The surface to be bound on ribosome-binding factor A, from Chloroflexota, mixes acidic side chains with hydrophobic patches across helices, strands and loops. A binder has to cover those patches while providing for the carboxylates that it shields from water. The binder here is a nanobody, and its poses and binding effects all come from computation rather than experiment.

Target: MDTTVTIEFTSDMEQHLRTLEHELKRIRDVKIDLVEARDHKAPSLFAIEIGKSGERAEKAAQTVAQLLRDFLHTDTAALSHKIISLVTIEGERIDIEPLSVEEIKGIIMAAKEGEY

Starting nanobody: QVQLVESGGALVQPGGSLRLSCAASGFTVSDKYMRWYRQAPGKEREWVAGMVGKSRVTSYEDSVKGRFTISRDDARNTVYLQMNSLKPEDTAVYYCNVYINRHYWGQGTQVTVSS

Folding the sequences together gives this model.
Amino acid sequence: MDTTVTIEFTSDMEQHLRTLEHELKRIRDVKIDLVEARDHKAPSLFAIEIGKSGERAEKAAQTVAQLLRDFLHTDTAALSHKIISLVTIEGERIDIEPLSVEEIKGIIMAAKEGEY
Amino acid sequence: QVQLVESGGALVQPGGSLRLSCAASGFTVSDKYMRWYRQAPGKEREWVAGMVGKSRVTSYEDSVKGRFTISRDDARNTVYLQMNSLKPEDTAVYYCNVYINRHYWGQGTQVTVSS
Repeated sequence: MDTTVTIEFTSDMEQHLRTLEHELKRIRDVKIDLVEARDHKAPSLFAIEIGKSGERAEKAAQTVAQLLRDFLHTDTAALSHKIISLVTIEGERIDIEPLSVEEIKGIIMAAKEGEY
Repeated sequence: QVQLVESGGALVQPGGSLRLSCAASGFTVSDKYMRWYRQAPGKEREWVAGMVGKSRVTSYEDSVKGRFTISRDDARNTVYLQMNSLKPEDTAVYYCNVYINRHYWGQGTQVTVSS
């Protein structure tokens, strides 16, 4: 897998991991690998690959961004704690909770469209 | 037309401070993920710091945390990198970067930390 970005996910409810994995696996033009699943509130890691380019890559990144933001803000999460960070190959770790969908998409696209 | 112009690179002694500027045109810096990179002789270009658009969330490479600060002046459409406690291993050409429909780079500014 040629990883675009890694999703670092922590939750105090075990069903959140299964739900997030299921939703991520449904996204067109995105490959997902659950690299590390943790219990006891340690982070789980999803490697994401967007192999297409151009408009298809933009749409895939938009879909991932929208899913992650929606997942953080579901009504059932009001009594539980969820943390999602994007981790790039270059070592950036960005908590997405305060970010808009457009900002999340921008980080994903910047990570995918590497200079060289 | 998107342009990035870095300035402020200089020769400084170890322990010194320096502020780099990245003047941007053709887009609004507060709408984008702005990054600083550096490239030392014989090495690959490496990410140093970033600031996310309107939310202003920042991130830093481990070796510069606590020493470097990314900031910006939205009225001047300019991004800064304040570099404190400079070390010889910080010697590099420093580049400003933005992704819009592709990555854009400036020509870079040389920072040399030497006694």

Numbering runs sequentially along each chain, without an antibody scheme. Mutations are always in the nanobody, and each mutant is built on and compared with the incumbent, the best design up to that point.

K54->R, in CDR2, is predicted to strengthen binding and becomes the incumbent. Both residues hydrogen-bond to target E103 through their backbone, so the contacts leave the gain unexplained.

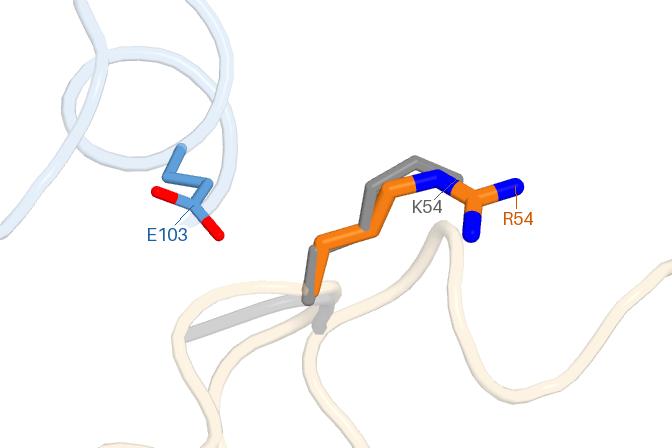
K54->R beside target E103, with the old side chain gray, the new one orange and target residues blue. Each close-up shows one of several predicted models, with close polar atoms joined by dashes; the description keeps to bonds found in a majority of the models.

With R35->K in CDR1, computed binding goes up, and the mutation is kept. Lysine makes the same salt bridges to target E90 and E92 as arginine. Its smaller charged group may fit this acidic pair better, though the contacts show no difference.

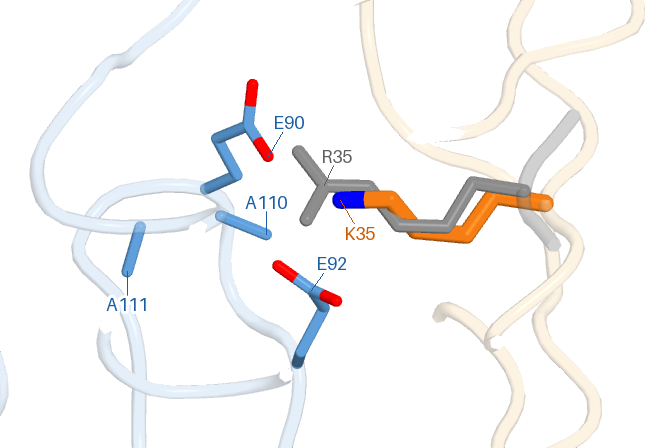
R35->K with target E90 and E92.

R54->K together with Y99->P scores far below the incumbent. Position 54 keeps its backbone bond. In CDR3, tyrosine lies against target M109, A110 and E113, whereas proline reaches only A110, and the nanobody's H103 loses its packing on that alanine. Poorer coverage of the helix is a likely cost, but the two mutations are not separated.

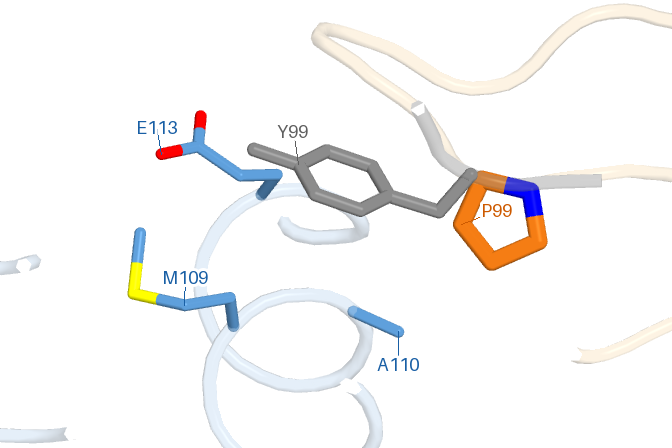
Y99->P with target M109, A110 and E113.

Y99->R alone sharply reduces predicted binding, and no reliable pose emerges. Despite the nearby target E113, a flexible cation seems a poor substitute for a ring resting on M109 and A110.

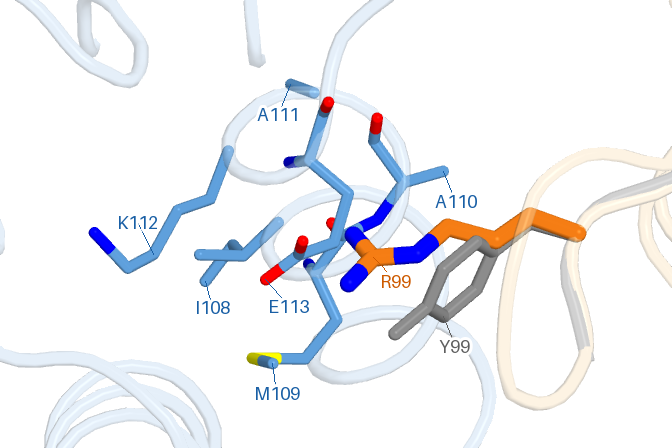
Y99->R overlaid on the earlier pose, near target M109, A110 and E113.

For S55->A with H103->I, the modelled interface improves greatly, and both mutations carry forward. In CDR2, position 55 gives up its hydrogen bonds to target E103 and packs against P98. In CDR3, histidine's bonds to the backbone of target A110 and G114 disappear, and isoleucine touches only E113.

Elsewhere, the nanobody's S59 gains a hydrogen bond to the backbone of target R93, its Y99 gains one to target E58, and its W47 meets target E90, while its V52 leaves target E103. The binder may be settling into a better seat, but neither mutation can take the credit alone.

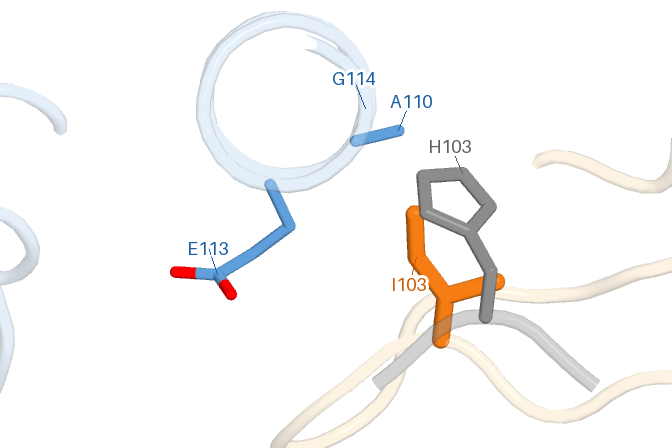
H103->I with target A110, E113 and G114.

A55->V with I103->H is predicted to weaken binding severely. These positions touch target P98 and E113 in the incumbent, but the mutant cannot be placed with confidence. Valine may crowd P98, or the returning histidine may undo the new seating.

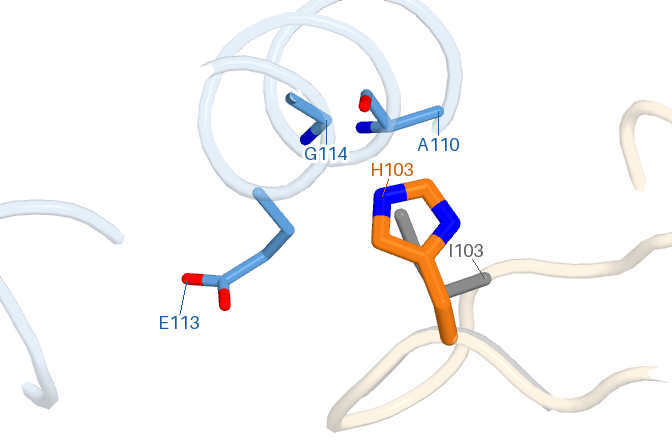
I103->H overlaid on the earlier pose, near target A110, E113 and G114.

Combining G53->D and Y99->N sends computed binding far down, leaving the pose uncertain. The CDR2 glycine only grazes target L99 and E103, so aspartate could bring bulk and like charge close to that glutamate. Asparagine, meanwhile, is probably too short to replace tyrosine's helix packing and bond to target E58. Either could be responsible.

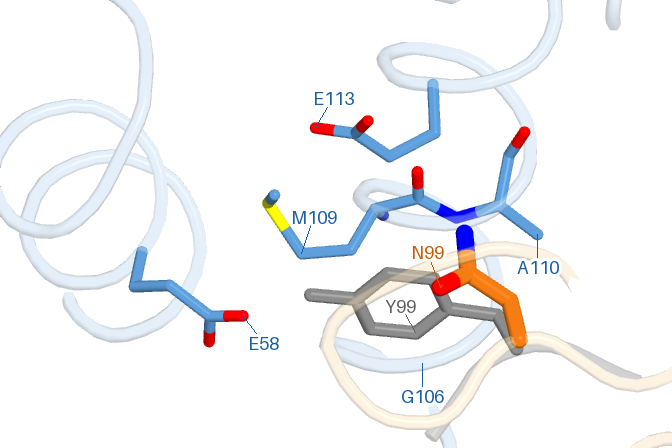
Y99->N overlaid on the earlier pose, near target E58, M109, A110 and E113.

Y33->W, in CDR1, scores below the incumbent. Tryptophan adds target T88 and A110 to the existing packing on E92, I94 and I107, but loses tyrosine's hydrogen bond to E92. The bonds from nanobody S59 and Y99 also go, as does the contact of W47 with target G91, although K35 now packs on target E92. The larger ring apparently buys surface at the expense of polar pairing.

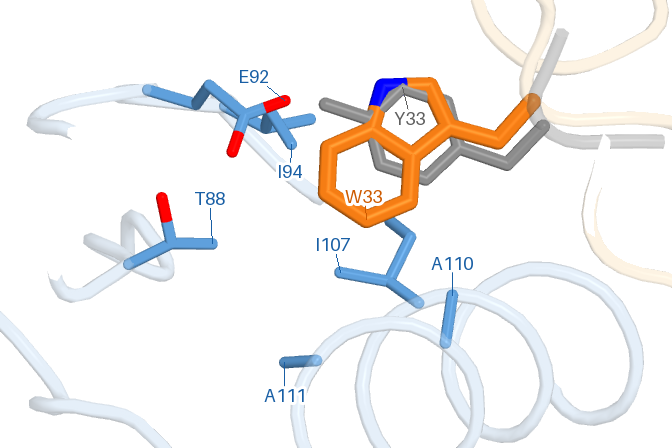
Y33->W with target T88, E92, I94, I107 and A110.

Predicted binding is much reduced by K35->N with R54->E, and there is no dependable pose. Asparagine cannot supply lysine's salt bridge to target E92, and glutamate puts a negative charge where the nanobody's backbone meets target E103. Both plausibly clash with the site's acidity, in unknown shares.

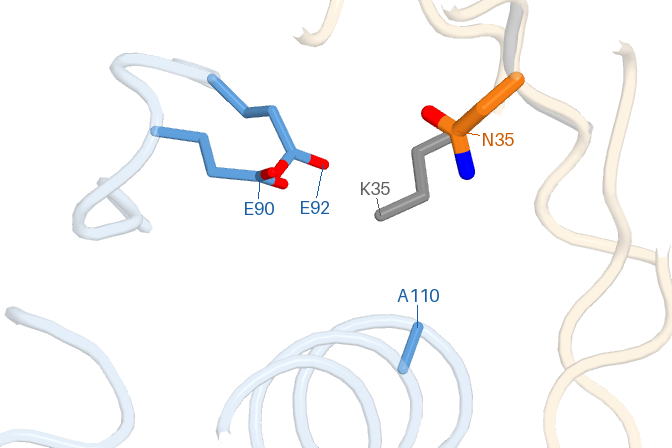
K35->N overlaid on the earlier pose, near target E90 and E92.

S59->T, in CDR2, leaves predicted binding essentially unchanged, so serine stays. Threonine preserves the hydrogen bond to the backbone of target R93 and adds packing on I94, with no evident benefit.

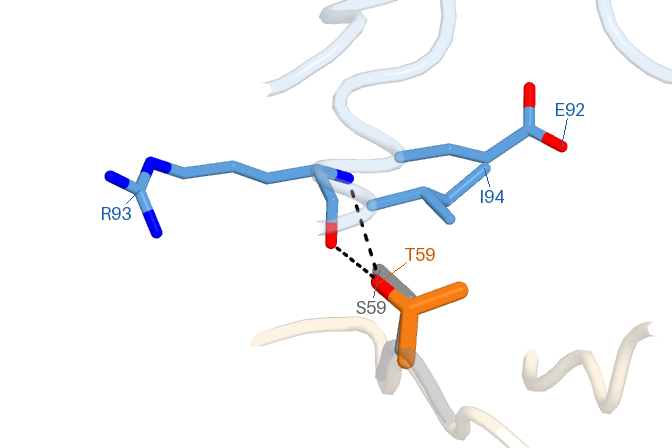
S59->T with target R93 and I94.

With K35->Y, the modelled interface deteriorates badly and no convincing pose remains. A bulky neutral ring replaces the charge paired with target E92. Since both lysine and arginine form that bridge, the position probably needs a cation, though crowding may also contribute.

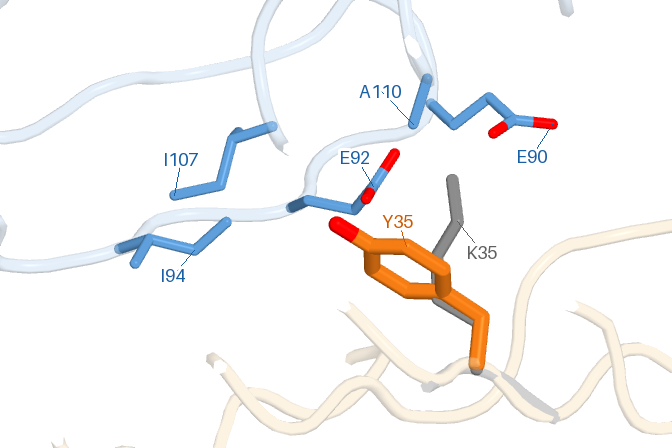
K35->Y overlaid on the earlier pose, near target E90 and E92.

G53->P plus S59->N scores far below the incumbent, without a trustworthy pose. Proline could strain the loop where glycine skims target L99 and E103, while asparagine could disturb the bond to the backbone of target R93. Their effects cannot be told apart.

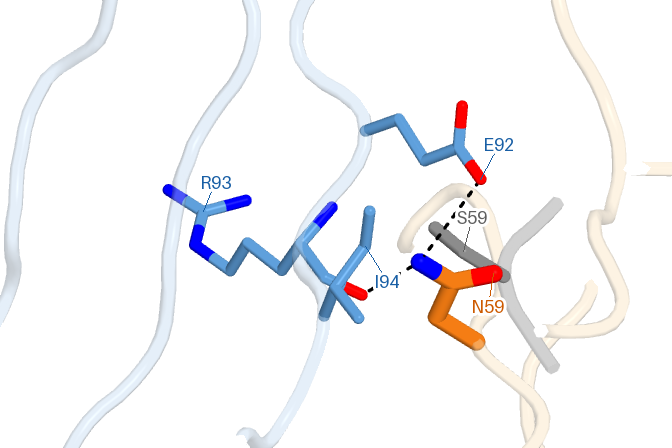
S59->N with target E92, R93 and I94.

Computed binding drops steeply for V52->P with Y99->R, and the placement is unresolved. Valine in CDR2 covers target L99 and I107, while tyrosine spans target E58 and the helix. Arginine at 99 is already damaging alone in an earlier incumbent, so this says little about proline at 52.

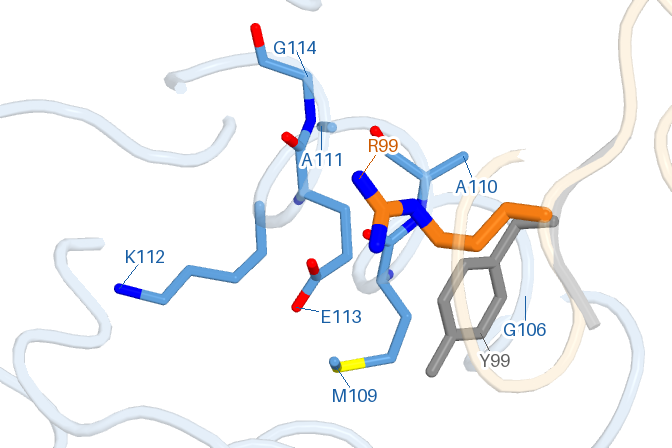
Y99->R overlaid on the earlier pose, near target M109, A110 and E113.

Y99->F is predicted to weaken binding greatly. Phenylalanine keeps the packing on target M109, A110 and E113 but lacks the hydroxyl that bonds to E58. With only that group removed, this is strong evidence that the hydrogen bond matters in the incumbent's pose.

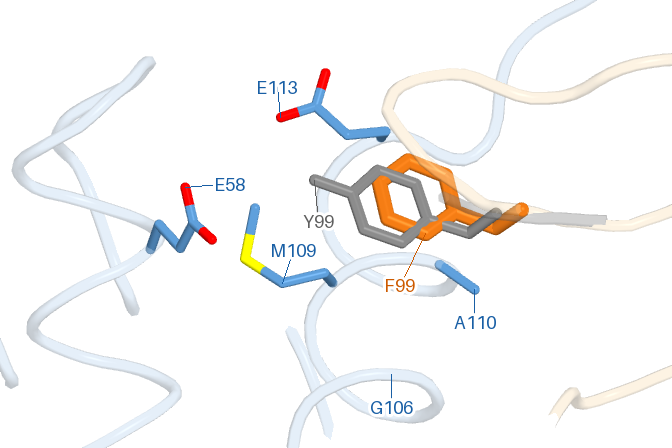
Y99->F with target E58, M109, A110 and E113.

R54->K on its own scores about level with the incumbent, and arginine is retained. The backbone bond to target E103 persists. Arginine's earlier advantage does not recur, so it may depend on the surrounding sequence.

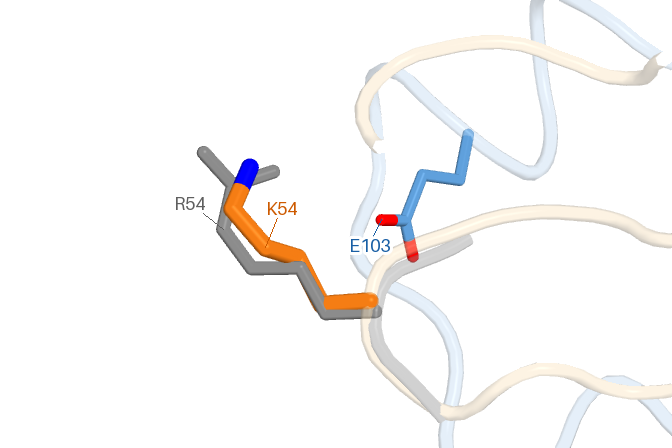
R54->K beside target E103.

Under V57->P and Y99->L, the modelled interface deteriorates markedly, yielding no credible pose. The CDR2 valine sits against target I94, P98 and L99, and proline may distort the backbone that holds it there. Leucine offers neither a ring for the target helix nor a donor for E58. Both mutations are suspects.

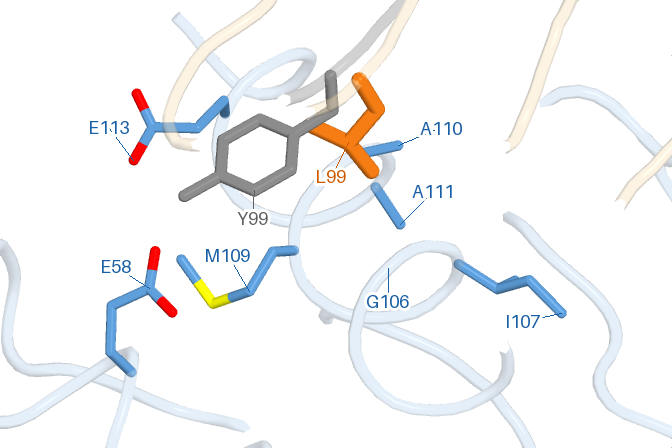
Y99->L overlaid on the earlier pose, near target E58, M109, A110 and E113.

Y99->I takes computed binding far down, with no well-defined pose. Hydrophobicity alone appears insufficient: the short, branched side chain can hardly cover target M109, A110 and E113 as tyrosine does, and cannot hydrogen-bond to E58.

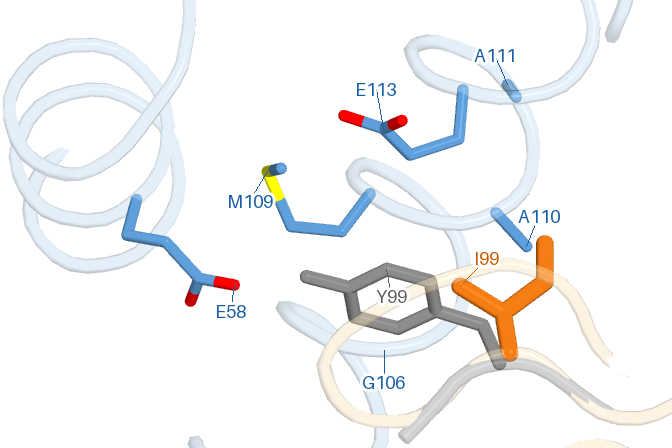
Y99->I overlaid on the earlier pose, near target E58, M109, A110 and E113.

R54->K with V57->A greatly reduces predicted binding. Position 54 keeps its backbone bond, but valine's packing on target I94, P98 and L99 dwindles to glancing alanine contacts with I94, D95 and L99. Because R54->K alone is neutral in this incumbent, the underfilled hydrophobic patch is the likely cause.

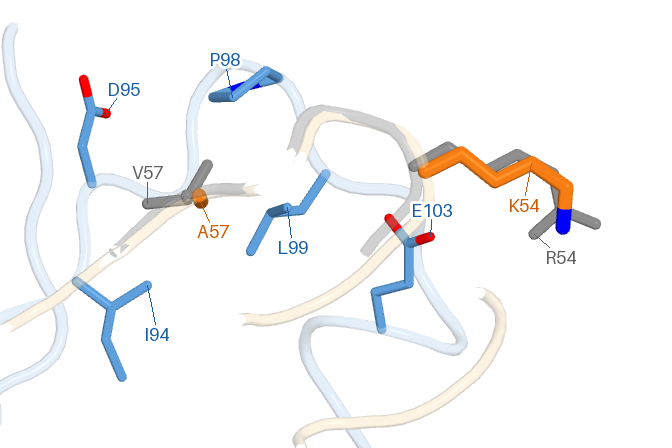
V57->A and R54->K with target I94, D95, P98, L99 and E103.

The best design overall carries R35->K, K54->R, S55->A and H103->I. It scores far above the starting nanobody, and its interface is predicted with confidence.

Final nanobody: QVQLVESGGALVQPGGSLRLSCAASGFTVSDKYMKWYRQAPGKEREWVAGMVGRARVTSYEDSVKGRFTISRDDARNTVYLQMNSLKPEDTAVYYCNVYINRIYWGQGTQVTVSS

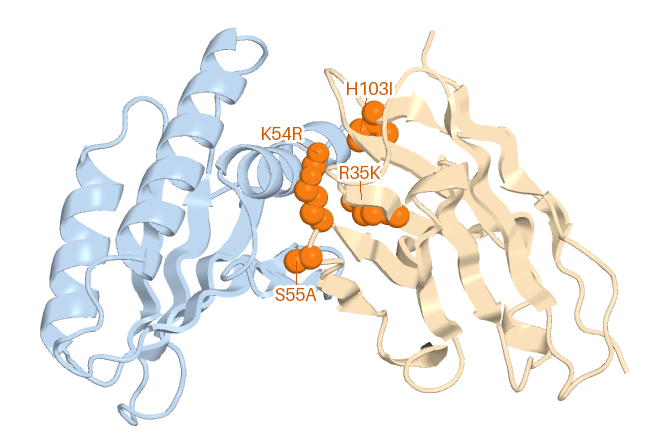
The whole final complex, with the target pale blue, the nanobody pale orange and side chains that differ from the start as orange spheres.

The predictions favor a binder that pairs the target's glutamates precisely and fills the hydrophobic patches beside them. Target E92 wants a cation at nanobody position 35, preferably lysine, and a hydrogen bond from Y33. Position 99 wants tyrosine, whose ring covers target M109, A110 and E113 while its hydroxyl reaches E58. Position 57 needs a valine-sized hydrophobe against target I94, P98 and L99.

Around these, serine or threonine at 59 bonds to the backbone of target R93, and arginine or lysine at 54 meets target E103 through its backbone. A55 and I103 are favored as a pair. The nanobody's framework Y37 and W47 cover the target's E90 region and its V52 covers target L99 and I107, though none of these is varied alone.

The models argue against replacing Y99, even with phenylalanine, removing the charge at 35, shrinking V57 or enlarging Y33 to tryptophan. Prolines and acidic residues in CDR2 also merit caution, although each appears only alongside another mutation.